Nanobody edits against a PadR family regulator

The target was a PadR family transcriptional regulator from Chloroflexota, possibly a single domain of it. The site spanned helices, strands and loops, and mixed aromatic and aliphatic side chains with several arginines.

Target sequence: MKTQTVTEQIENLSQELRRGVLPLAVLSMLGANKYGYALINDLEECGIKIDQGTLYPMLRRLEDKGLLQSSWVLEGARPRRYYQTSEEGREVLALLSTEFRSLNQLIENLLAEKPAK

Starting nanobody: EVQLVESGGGLVQAGGSLRLSCAASGFTSDHYLITWYRQAPGKEREWVAAIDEDDKLYYADSVKGRFTISRDNSKNTVYLQMNSLKPEDTAVYYCNVNPESERAFNQEYWGQGTQVTVSS

Here is the predicted structure of the unmutated complex.
Amino acid sequence: MKTQTVTEQIENLSQELRRGVLPLAVLSMLGANKYGYALINDLEECGIKIDQGTLYPMLRRLEDKGLLQSSWVLEGARPRRYYQTSEEGREVLALLSTEFRSLNQLIENLLAEKPAK
Amino acid sequence: EVQLVESGGGLVQAGGSLRLSCAASGFTSDHYLITWYRQAPGKEREWVAAIDEDDKLYYADSVKGRFTISRDNSKNTVYLQMNSLKPEDTAVYYCNVNPESERAFNQEYWGQGTQVTVSS
């Protein structure tokens, strides 16, 4: 009973942790021009599960903020909408990466803290 | 169910104008492209103009400056204004909707087509 409950909690909490870094991952992966479904597959291969209902609203928000740009490409078997990180998005990515490293150091310090009376 | 109805085709002399309409209904995707294609006898279907859900416009090089795509305020009818028509524009014109989602990728949303004939 408890072992099954702990397993569910770890799975759920791990997904929440990964979702927190999703904008960083998306801005990084869209350094190359990709359509949404290719991005979903690439994220999953990196260990980040995401569905279309979560990813596309995020892509729209990032584009509305000027951090992504997109256009349809009509060449080929069907039209596809491609996204790419903008120049401003690359600047934000660099700053977010620095912030992530700072947060990681904070957490490492907390995990290493020894008990005291 | 998706329905696409083209209208506005006809016979026109070279240099003339026509306005095509595509009434689109029944699709539920929030992210999509509506595209006008044309197909002349013996040729492959080719895209000519498109508009997405944010009214961003796309034109093939062969029609730039002559064709204008637009949408009405209700966003359920898309127009193709064709000016300075040439005999090479003679074709059946089709409207197509293409959702961004992979789930909808396996569905073809085509209208019946409308004939445009440009005489010299």

All structures and outcomes here were computed, and none was measured in an experiment. Numbering is sequential along each chain and follows no antibody scheme.

The starting nanobody was the baseline for the first mutant, H31D/E100D. Binder His31 in CDR1 had rested against target Arg60, while Glu100 in CDR3 lay among target Tyr56, Trp72, Arg81 and Tyr83, hydrogen bonding to the last. Affinity was expected to stay about the same, and the edits were dropped. Asp31 formed a salt bridge with Arg60 and Asp100 kept the glutamate's partners, so the added charge pair brought no evident net benefit.

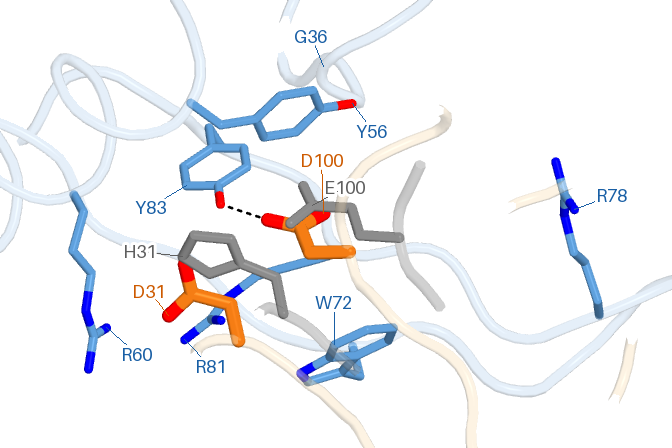
H31D/E100D, with old side chains in gray, new ones in orange, and target residues including Tyr56, Arg60, Trp72 and Tyr83 in blue. Throughout, dashed lines are the polar contacts of just the one model drawn; some don't hold up in repeat predictions, and the text doesn't count them.

S101D replaced a CDR3 serine that had hydrogen bonded to target Gln52. The edit was expected to enhance affinity, and this mutant became the baseline. Asp101 lay against target Gln52 and Tyr56. Binder Glu100 and Glu102 gained salt bridges to target Arg81 and Arg78, respectively, although binder Asp54 lost its bridge to Arg81. The benefit may have come from the loop settling differently against the arginines.

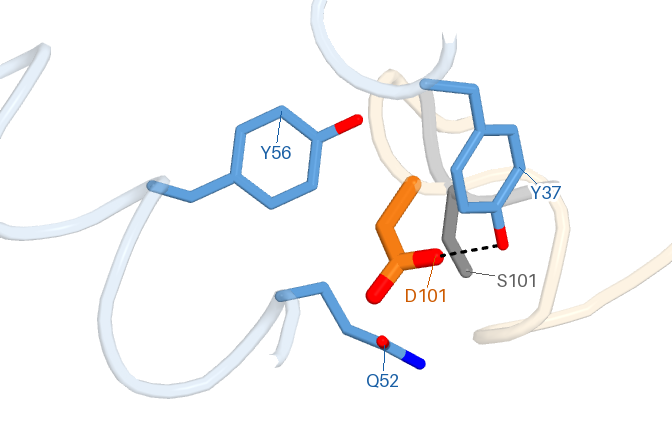
S101D with target Tyr37, Gln52 and Tyr56.

In Y58R/P99I, the original CDR2 tyrosine had contacted target Trp72 and Leu74 and hydrogen bonded to the Trp72 backbone, while the CDR3 proline only grazed Trp72 and Arg78. Together the edits were expected to enhance affinity, and both were carried forward. Arg58 reproduced the tyrosine's contacts and Ile99 stayed marginal, but the nanobody moved on the target. Binder His31 gained hydrogen bonds to target Tyr56 and Glu63, while binder Glu53 lost its salt bridge to Arg60. The repositioning probably mattered, though neither edit could be credited alone.

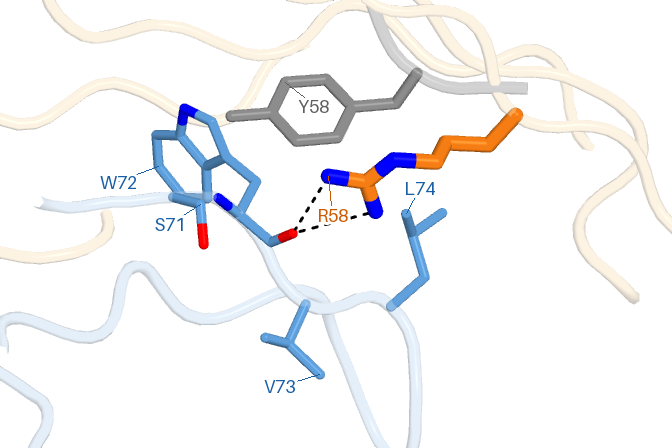
Y58R beside target Ser71, Trp72, Val73 and Leu74.

D30Q/E102R changed binder Asp30, which had a salt bridge with target Arg60, and Glu102, which lay loosely near target Gln52, Gly53 and Tyr56. Little change in affinity was expected, so the baseline stood. Gln30 still touched Arg60, and Arg102 hydrogen bonded to the Gly53 backbone and met target Pro57. These gains may have offset the lost charge pair.

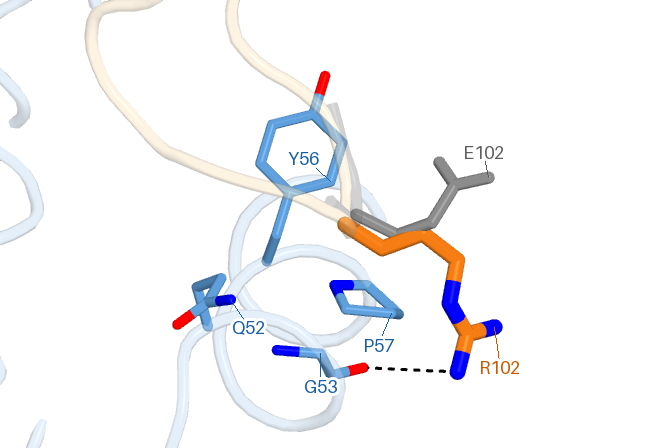
E102R with target Gln52, Gly53, Tyr56 and Pro57.

Next came Y32S/N106S. The backbone of binder Tyr32 had hydrogen bonded to target Trp72, and binder Asn106 had bonded to the backbone of target Pro79. The mutant was expected to bind about as well as the baseline and was set aside. Ser32 made only faint contact with Trp72, while Ser106 found a hydrogen bond to target Arg78, apparently an even exchange overall.

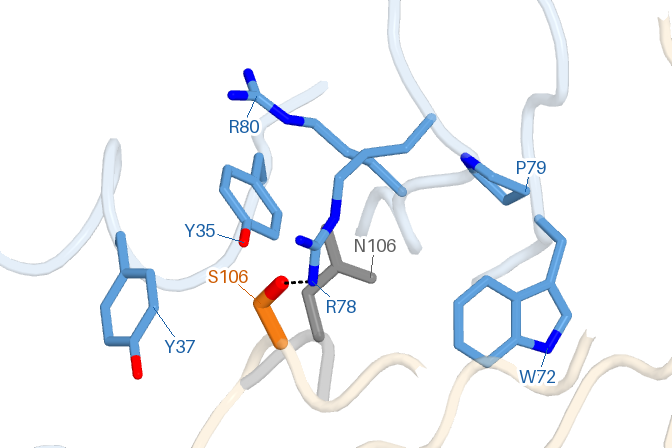
N106S among target Tyr37, Trp72, Arg78, Pro79 and Arg80.

L33V/E100Q altered binder Leu33, which sat against target Trp72, Leu74 and Pro79, and Glu100, which contacted Trp72 and Arg81 and hydrogen bonded to Tyr83 and, through its backbone, Tyr56. The pair was expected to reduce affinity greatly and was rejected. Val33 no longer reached Leu74, Gln100 touched only Tyr56, and binder His31 lost hydrogen bonds to target Glu63 and Tyr83. Poorer hydrophobic coverage and a disrupted polar network could both have contributed.

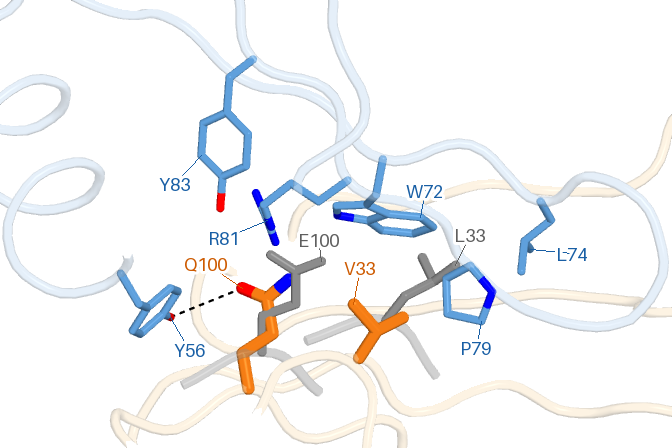
L33V/E100Q with target Tyr56, Trp72, Leu74, Pro79, Arg81 and Tyr83.

E100P/F105Q replaced the same glutamate along with binder Phe105. That ring had filled a pocket lined by target Gly36, Tyr37, Ile40, Gln52, Leu55, Tyr56 and Leu59, with its backbone hydrogen bonded to Tyr37. A reduction in affinity was expected, and neither edit was kept. Gln105 contacted only Tyr37, and Pro100 lay against Tyr56 and Trp72 without the glutamate's hydrogen bonds. Emptying the largely hydrophobic pocket was a likely cost, though not separable from the proline's effect.

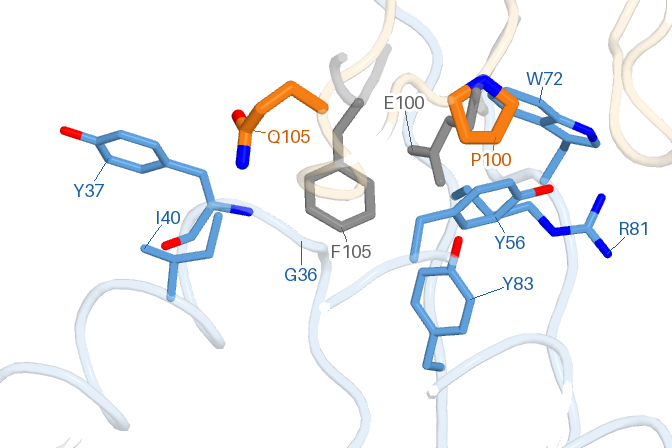
E100P/F105Q with target Tyr37, Ile40, Tyr56, Trp72 and Tyr83.

D52P/E102N involved two peripheral binder residues, Asp52 of CDR2 near target Trp72 and Glu102 near target Gln52, Gly53 and Tyr56. Expected affinity hardly moved, and the baseline was retained. Pro52 remained at the fringe, while Asn102 touched target Pro57 and formed a main-chain hydrogen bond with Gly53. Arg102 had done likewise, suggesting that these contacts needed no particular side chain and added little.

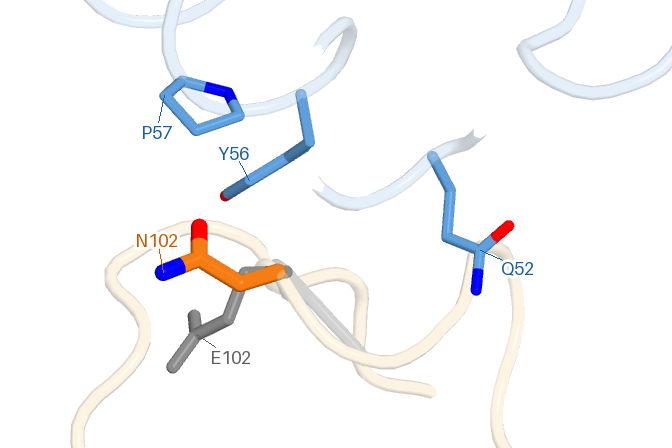
E102N near target Gln52, Tyr56 and Pro57.

L33I/N106Y exchanged the binder leucine facing target Trp72, Leu74 and Pro79, and the asparagine bonded to the Pro79 backbone. This mutant was expected to reduce affinity sharply and was discarded. Ile33 kept the leucine's partners, and Tyr106 reached target Trp72, Arg80 and Arg81. However, binder Phe105 lost contact with target Gly36 and Ile40, along with its hydrogen bond to Tyr37. The bulky tyrosine may have pulled its neighbor partly out of the pocket, although isoleucine's different branching could also have hurt.

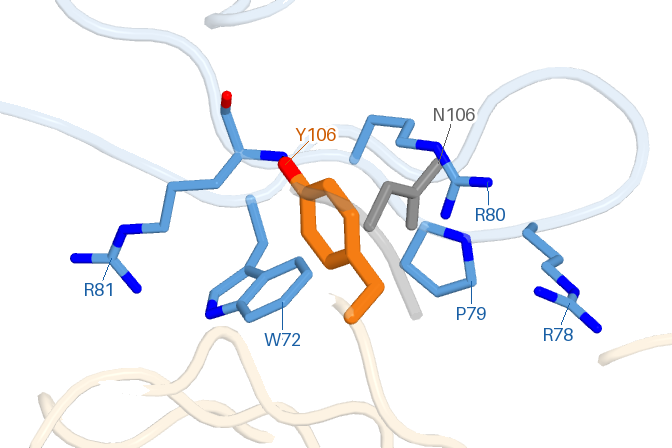
N106Y with target Trp72, Arg78, Pro79, Arg80 and Arg81.

E100D/N106D shortened the binder glutamate that bonded to target Tyr56 and Tyr83, and put a charge in place of the asparagine bonded to target Pro79. The edits were expected to enhance affinity and entered the baseline. Asp100 preserved the hydrogen bonds to those tyrosines. Asp106 formed a salt bridge with target Arg80, touched Tyr37 and bonded through its backbone to Arg78, while binder Phe105 added a contact with Tyr83. A charge pair that left the pocket filled was a plausible reason, but N106D was never tried alone.

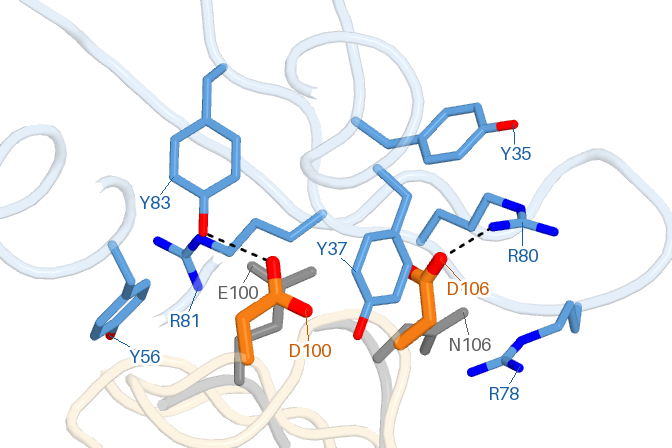
E100D/N106D with target Tyr37, Tyr56, Arg78, Arg80 and Tyr83.

R103N replaced a CDR3 arginine that had only brushed target Gln52. Affinity was expected to be essentially unchanged, and the edit was not adopted. The backbone of Asn103 hydrogen bonded to Gln52, perhaps worth little where water could serve as well.

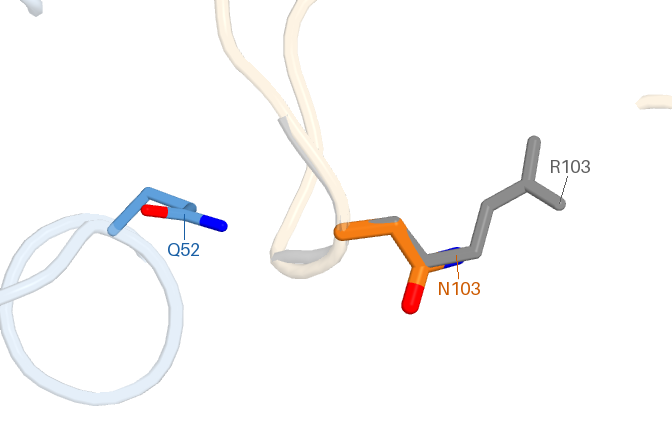
R103N next to target Gln52.

E108M changed a CDR3 glutamate lying against target Arg78. The expected effect on affinity was neutral, leaving the baseline in place. Met108 leaned on the same arginine, which suggested that this contact did not depend on a negative charge.

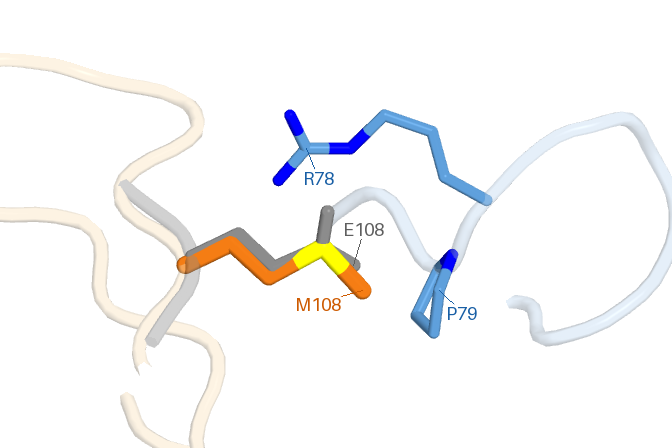
E108M with target Arg78 and Pro79.

In T35V/D101F, both original binder residues had made only light contact, Thr35 with target Pro79 and Asp101 with target Tyr56. The combination was expected to reduce affinity by a wide margin and was dropped. Val35 met target Leu74, Phe101 lay against Trp72, Pro79, Arg80 and Arg81, and the nanobody took up a different position. Binder His31 lost its hydrogen bonds to target Tyr56 and Glu63. The new packing seemed to come at the expense of a better overall arrangement.

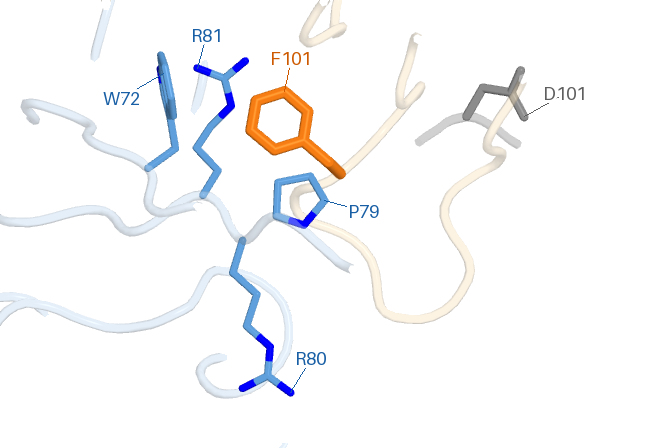
D101F with target Trp72, Pro79, Arg80 and Arg81, the old binder superimposed on the new pose.

L33K/F105Y put a charge in place of the binder leucine on target Trp72, Leu74 and Pro79, and added a hydroxyl to the phenylalanine in the pocket. A large reduction in affinity was expected, so the baseline stayed. Lys33 lost Leu74. Tyr105 still touched part of the pocket but no longer reached target Leu55, Leu59 or Tyr83. Each edit brought a polar group to a hydrophobic surface, and either could have been responsible.

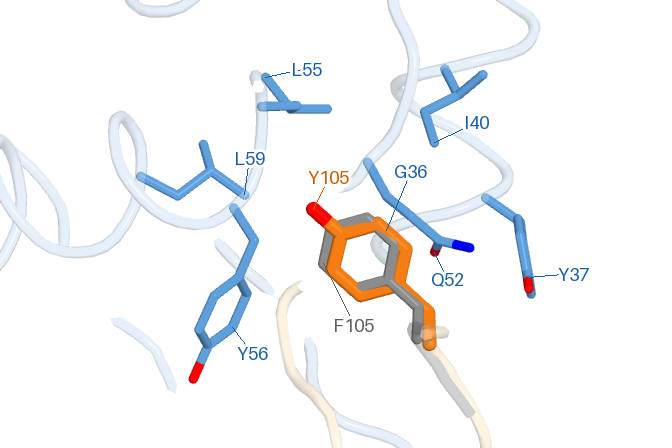
F105Y among target Gly36, Tyr37, Ile40, Gln52, Leu55, Tyr56 and Leu59.

I99V trimmed a CDR3 isoleucine that scarcely reached target Trp72. The mutant was expected to match the baseline in affinity and was not taken forward. Val99 was equally marginal, so the extra carbon probably did little at the interface.

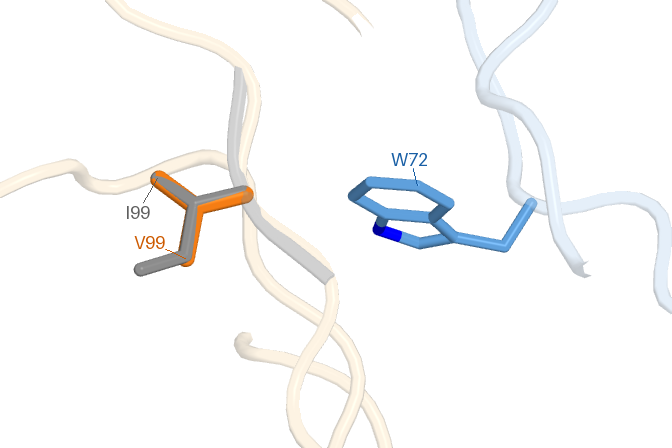
I99V beside target Trp72.

L33R/D101S replaced binder Leu33, still against target Trp72, Leu74 and Pro79, and restored serine in place of Asp101, which skimmed target Tyr56. These edits were expected to reduce affinity greatly and were rejected. Arg33 kept Trp72 and Leu74 but lost Pro79, and Ser101 lay loosely by Gln52 and Tyr56. Such modest contact changes did not explain the size of the drop. A charge on the hydrophobic patch and the reversal of an earlier favorable edit may both have counted.

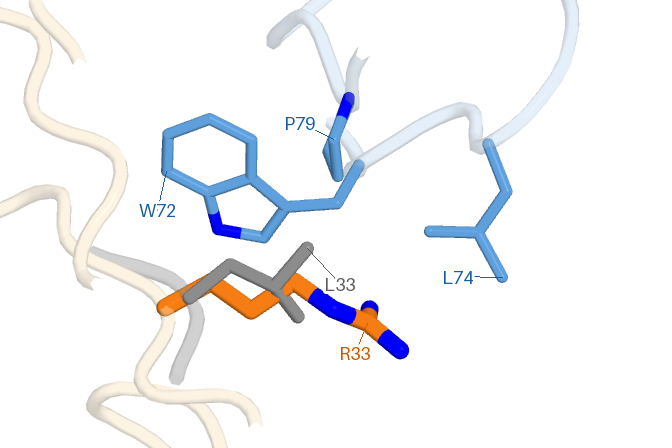
L33R with target Trp72, Leu74 and Pro79.

The best design carried Y58R/P99I/E100D/S101D/N106D, a set expected to enhance affinity greatly over the starting nanobody.

Final nanobody: EVQLVESGGGLVQAGGSLRLSCAASGFTSDHYLITWYRQAPGKEREWVAAIDEDDKLRYADSVKGRFTISRDNSKNTVYLQMNSLKPEDTAVYYCNVNIDDERAFDQEYWGQGTQVTVSS

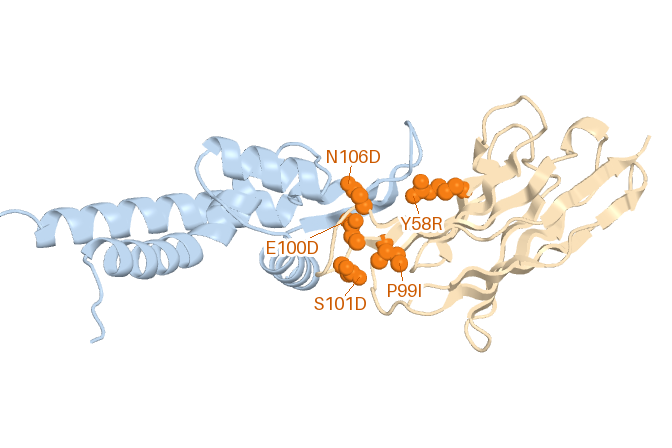
The whole final complex, with the target in pale blue, the binder in pale orange and side chains that differ from the start as orange spheres.

Overall, the predictions favored a binder with two hydrophobic anchors: phenylalanine at 105 in the pocket around target Tyr37, Ile40, Leu55 and Leu59, and leucine at 33 on target Trp72, Leu74 and Pro79. Binder Trp47 and Arg58 helped cover the latter patch. Every mutant that altered either anchor had lower predicted affinity, even with a conservative replacement, though each also carried a second edit.

Around the anchors, the favored design set acidic binder residues against target arginines, pairing Asp30 with Arg60, Glu53 with Arg81 and Asp106 with Arg80. It also had aspartate rather than serine at 101, an acid at 100 hydrogen bonded to target Tyr83, and His31 bonded to target Tyr56 and Glu63. Binder positions 102, 103 and 108 tolerated the replacements tried, without gain. The predictions argued against charged or beta-branched residues at 33, more polar residues at 105, and large aromatics at 101 or 106, whose new contacts came with losses elsewhere in the interface.